Client: How does a binder grip a patch where greasy side chains lie among charged ones and exposed loop backbone? That is the problem on this CoA-binding domain protein from Clostridia, and I have a 70-residue helical minibinder for it.

Target sequence: MDSKTIEAALGFKNWAVVGATPNKQKYGYMVFKKLKKKGYNVFAINPLYDEIENNKVYKTLLDLERKVDCVSMVIAPERGKIYIEQAAIVGAKYVWFQPGAESNELIELCKKNSIIPIYNACVLVALNHKNNF

Starting binder: DEQPIRIVREFLAEMKRGPMSKGDQERLYARVIVRLRREVAGISEPMVELVVKLLRKAMVELDAEFAANA

Consultant: The binder uses helices 1 and 3 to cover the target's hydrophobic L62, I82, I89 and V90, and forms salt bridges with the target's D63 and E85. Every structure here is a model, and every effect on binding is predicted from such models rather than measured.

Client: The start is our running best, then. Binder M47, in helix 3, rests against target A88 and I89. What does M47L do?

Consultant: Predicted binding is weaker, and the binder has no reliable placement. Shorter, branched leucine may fit this surface less well than flexible methionine.

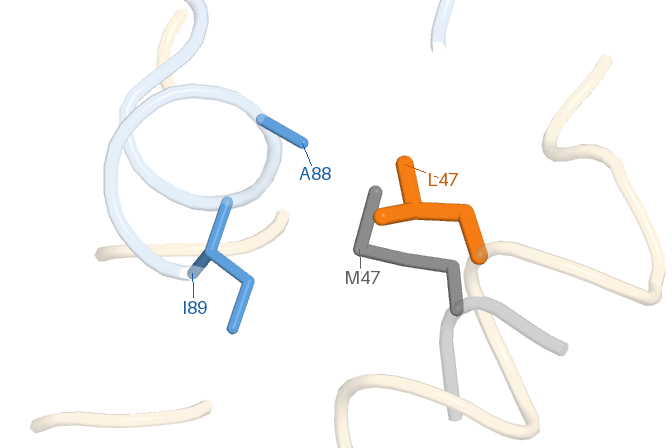
M47L beside target A88 and I89, with the old side chain gray, the new one orange and target residues blue. The close-ups each come from a single predicted structure, whose polar contacts are dashed; a bond that most other predictions lack is treated as absent in the text.

Client: In helix 1, I5 touches target L62 and V90. How about I5T?

Consultant: That gives a predicted loss, with the binding arrangement uncertain. Threonine is smaller and more polar, so it probably covers those hydrophobic residues poorly.

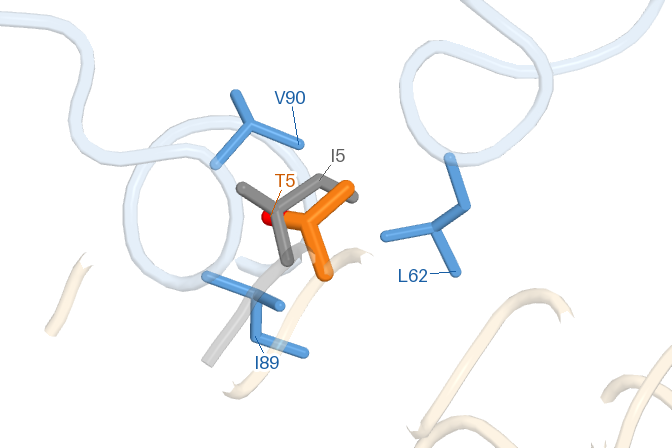
I5T near target L62, I89 and V90.

Client: And I5R+L12R? I5 has those same contacts, while L12, farther along helix 1, only grazes target L62.

Consultant: The modelled interface improves greatly, making this the running best. R5 hydrogen-bonds to the backbone of target L64 and lies against R66, K67 and V90. R12 contacts target L62 and forms a salt bridge with D63, whose backbone also gains a hydrogen bond from binder R9. Arginine plausibly suits this edge because its long stem can pack while its tip reaches polar groups, though this variant cannot divide the credit.

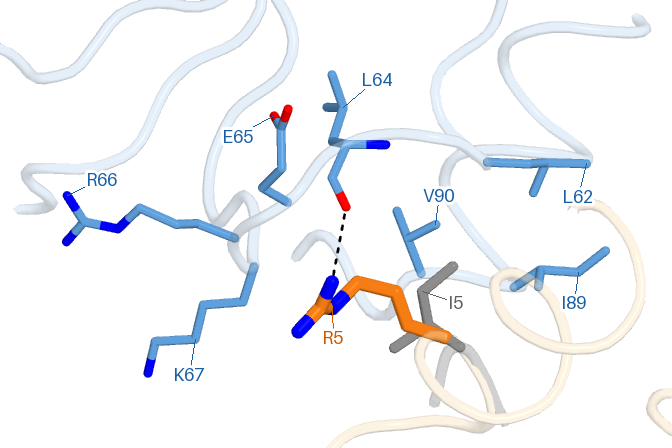
I5R among target L62, L64, E65, R66, K67, I89 and V90.

Client: R9 hydrogen-bonds to the target backbone at D63 and L64 and touches E65. Binder K16 pairs with target D63, and binder K53 with target E85, close to the like-charged K81. What of R9E+K16Q+K53H?

Consultant: It is a far poorer predicted binder, with no dependable pose. Stripping positive charge and adding a carboxylate probably suits these acidic surroundings badly, but no single substitution can be blamed.

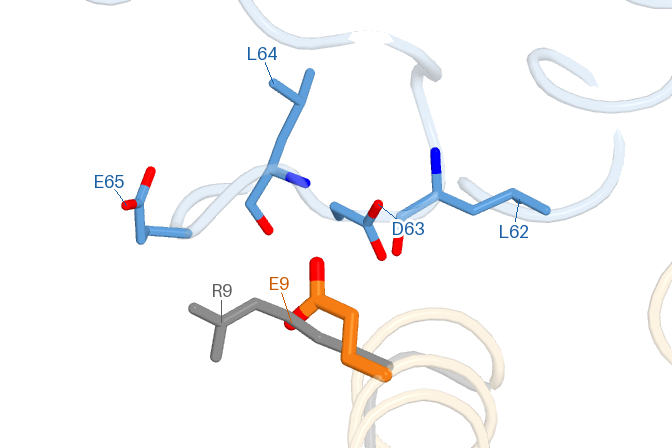
R9E, overlaid on the earlier design's pose, by target L62, D63, L64 and E65.

Client: Take V8I+R12H+K16R. V8 sits against target L62 and I89, R12 meets target L62 and D63, and K16 also pairs with D63.

Consultant: The predicted loss is large, and no trustworthy contacts emerge. Histidine, short and mostly neutral, may give up the salt bridge, or isoleucine may crowd position 8.

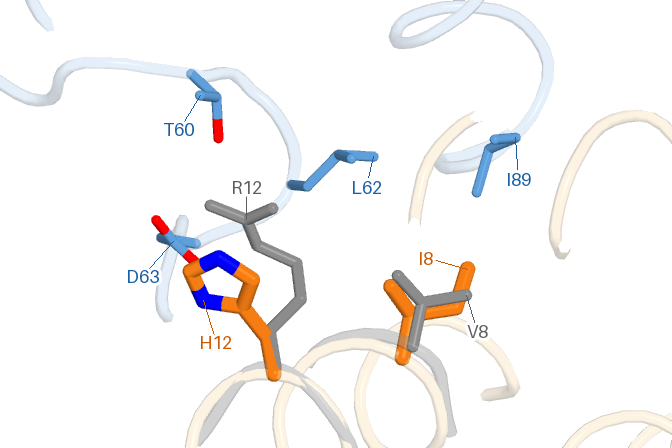
R12H and V8I, superimposed on the earlier pose, with target T60, L62, D63 and I89.

Client: P4, early in helix 1, just brushes target I89. What happens with P4R?

Consultant: Predicted binding is much stronger, so P4R joins I5R+L12R in the running best. R4 hydrogen-bonds to the backbone of target A88 and I89. Carbonyls near a helix end often lack partners, and arginine probably supplies the donors that proline cannot.

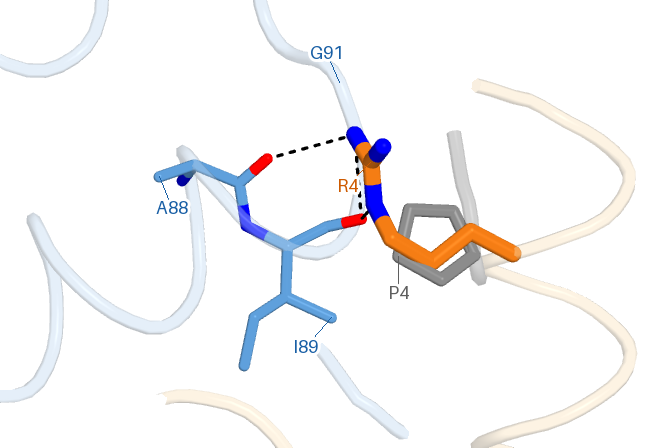
P4R next to target A88, I89 and G91.

Client: A58, in helix 3, makes no consistent target contact. How does A58I fare?

Consultant: The modelled interface deteriorates sharply. I58 skims target L62, while binder R9, L54 and K57 lose their packing against target D63, L62 and I82, respectively. With these neighbours, the extra bulk may shift the binder.

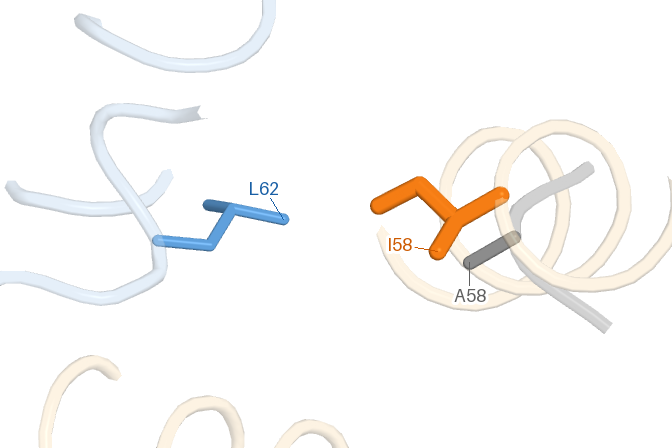
A58I alongside target L62.

Client: What about M47R+L50H+L54R? M47 covers target A88 and I89, L50 covers target E85 and I89, and L54 reaches target L62, I82, E85, Q86 and I89.

Consultant: The predicted effect is strongly negative, and the binder finds no convincing position. Surrounding target I89 with charged and polar groups likely spoils the hydrophobic centre of the interface.

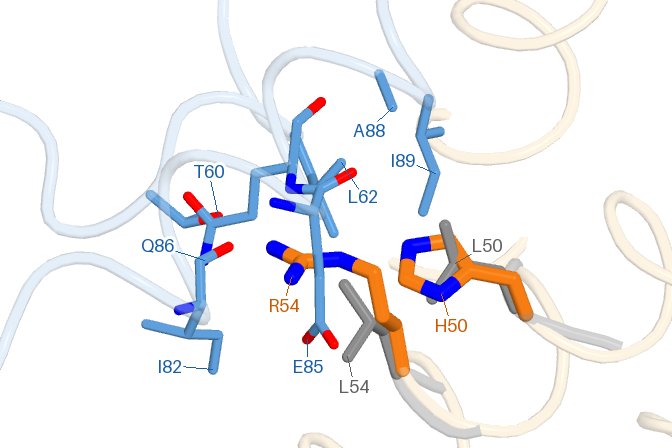
L54R and L50H, placed on the earlier pose, facing target L62, I82, E85, Q86 and I89.

Client: V8M+R12Y changes the valine against target L62 and I89, and the arginine against target L62 and D63. What follows?

Consultant: Much weaker predicted binding, with the docking unresolved. Tyrosine cannot keep the salt bridge, and methionine may be too long for position 8; either could be responsible.

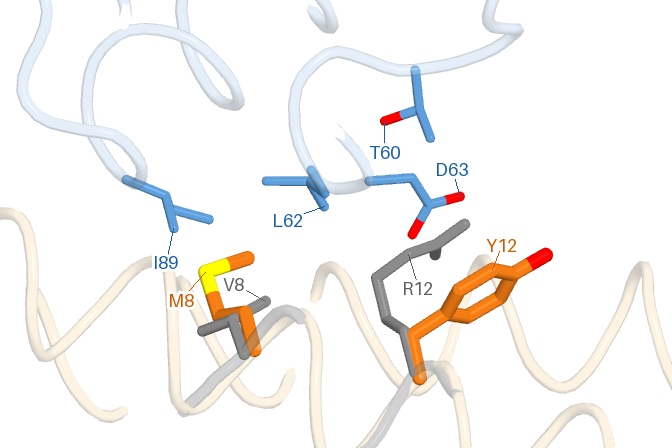
R12Y and V8M, overlaid on the earlier pose, near target T60, L62, D63 and I89.

Client: R12 and K16 both pair with target D63, and R12 also touches target L62. What does R12G+K16Y give?

Consultant: A large predicted loss, without a reliable model of the complex. Both positive partners for target D63 are gone, and glycine may also loosen helix 1.

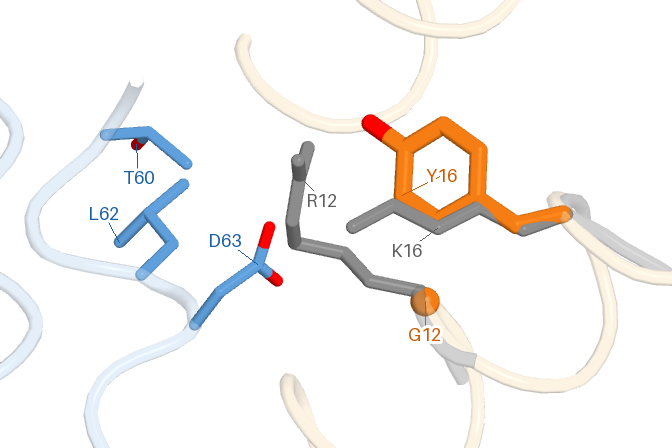
K16Y and R12G, set on the earlier pose, beside target T60, L62 and D63.

Client: And R4F+K57W? R4 bonds to the target backbone at A88 and I89, while K57, in helix 3, leans on target I82.

Consultant: This variant is a much poorer predicted binder, and its placement is uncertain. Phenylalanine cannot make arginine's hydrogen bonds, and tryptophan may be too bulky, but their effects are not separated.

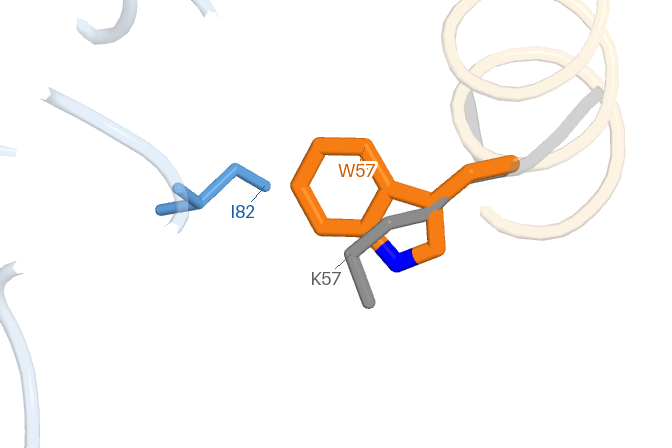
K57W, superimposed on the earlier pose, by target I82.

Client: Consider R12L+K16R+L54V. R12 meets target L62 and D63, K16 pairs with D63, and L54 spans target L62, I82, E85, Q86 and I89.

Consultant: Predicted binding is about unchanged, so the running best stays. L12 keeps only the contact with target L62, R16 preserves its salt bridge, V54 touches just target I82 and I89, and M47 leaves target A88. Meanwhile R5 bonds to the backbone of target E65, and R9 and K57 form salt bridges with target E65 and E85, respectively. These additions may balance the losses.

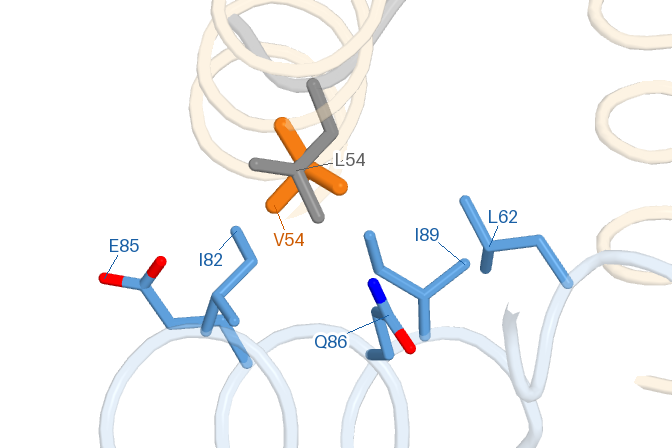
L54V opposite target L62, I82, E85, Q86 and I89.

Client: How about D1S+L50A+L54F? D1, at the binder's tip, lightly touches target G91. L50 and L54 both cover target E85 and I89, with L54 extending to target L62, I82 and Q86.

Consultant: Predicted binding is far weaker, and no clear pose results. Alanine may leave target I89 partly uncovered, and a rigid ring may not fit at position 54. The part played by D1S is unknown.

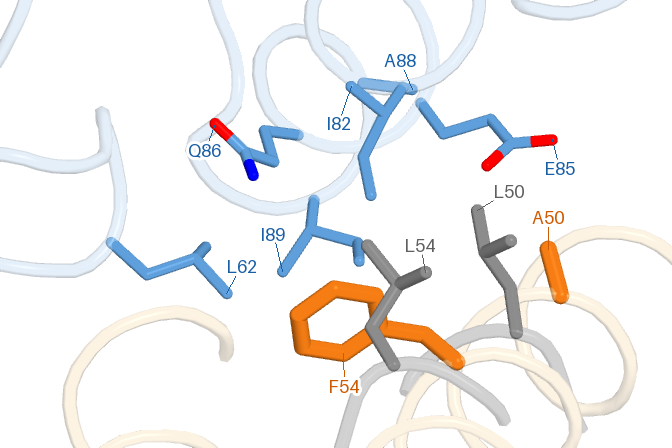
L54F and L50A with target L62, I82, E85, Q86, A88 and I89.

Client: What does R12L do alone, given that R12 contacts target L62 and pairs with D63?

Consultant: Its predicted effect is negative. L12 still touches target L62, but the salt bridge disappears, as does the packing of R9 against target D63 and of K57 against target I82. This suggests that arginine's charge matters here, and that K16R+L54V together made up for its absence earlier.

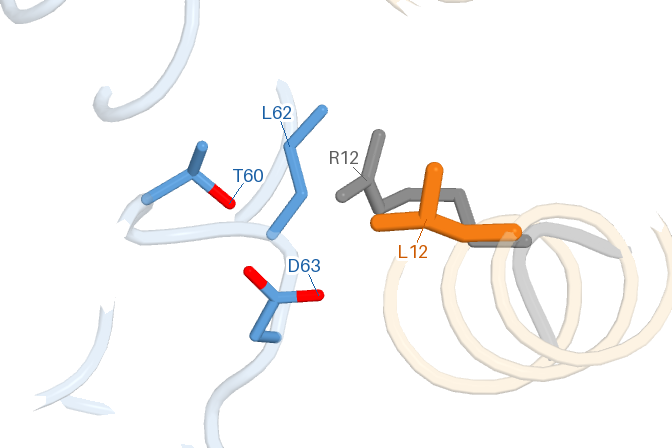
R12L close to target T60, L62 and D63.

Client: And A30E+L54V+A58I? Neither A30, in helix 2, nor A58 has a steady target partner, while L54 lies across target L62, I82, E85, Q86 and I89.

Consultant: There is a predicted gain, and all three substitutions enter the running best. V54 rests on target E85 and I89, I58 brushes target T60, L62, I82 and Q86, and E30 makes no lasting contact. R12 now packs against target D63 and K57 pairs with target E85, although M47 loses target A88. Since A58I alone brings a large predicted loss, the smaller valine may make room for it. The contacts reveal no role for A30E.

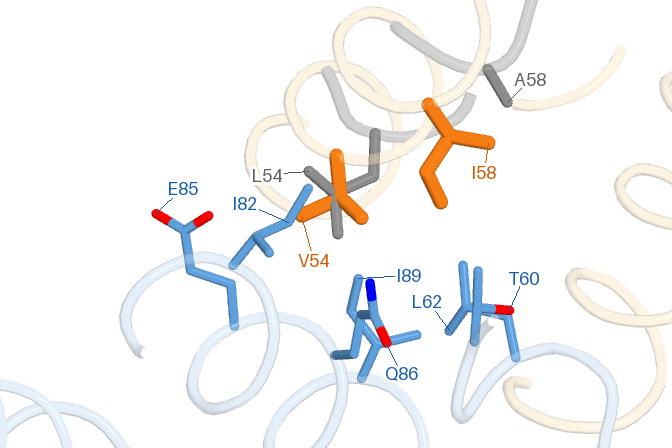
L54V and A58I facing target T60, L62, I82, E85, Q86 and I89.

Client: I58 has those glancing contacts with target T60, L62, I82 and Q86. What does I58S do?

Consultant: The predicted effect is roughly neutral, and the running best keeps I58. S58 has no persistent target contact, and V54 stops touching target E85. Isoleucine's light contacts therefore seem to contribute little.

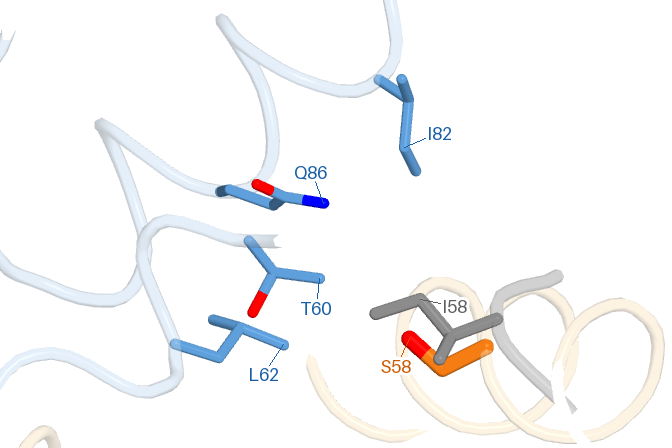
I58S near target T60, L62, I82 and Q86.

Client: Which design ranks highest overall?

Consultant: The one carrying P4R+I5R+L12R+A30E+L54V+A58I. It is a far better predicted binder than the start, with a confidently modelled interface.

Its sequence: DEQRRRIVREFRAEMKRGPMSKGDQERLYERVIVRLRREVAGISEPMVELVVKVLRKIMVELDAEFAANA

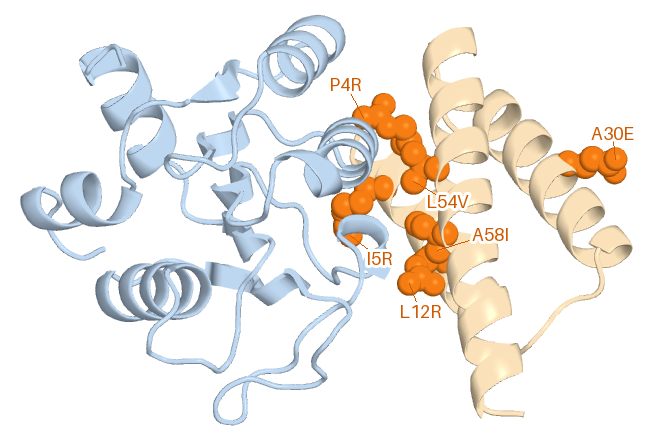
The whole final complex, with the target pale blue, the binder pale orange and side chains that differ from the start as orange spheres.

Client: So what does this target want from a binder?

Consultant: The predictions favor a hydrophobic centre bordered by long, positive side chains. Binder V8, M47, L50, V51 and V54 surround target I89, with V8 also covering target L62. Position 47 prefers methionine to leucine, while position 54 accepts leucine or valine.

Along helix 1, they favor arginines at 4, 5 and 9 to hydrogen-bond with the target backbone at A88, I89, L64 and D63. Binder R12 and K16 pair with target D63, and R12 also bonds to target T60. On helix 3, K53 and K57 pair with target E85.

The predictions argue against threonine at 5, leucine alone at 12, and isoleucine at 58 while 54 remains leucine. Less certainly, because those substitutions come in groups, they also discourage stripping positive charge from the rim, putting polar groups in the centre, enlarging V8, or placing aromatic rings at 4, 12, 16, 54 and 57.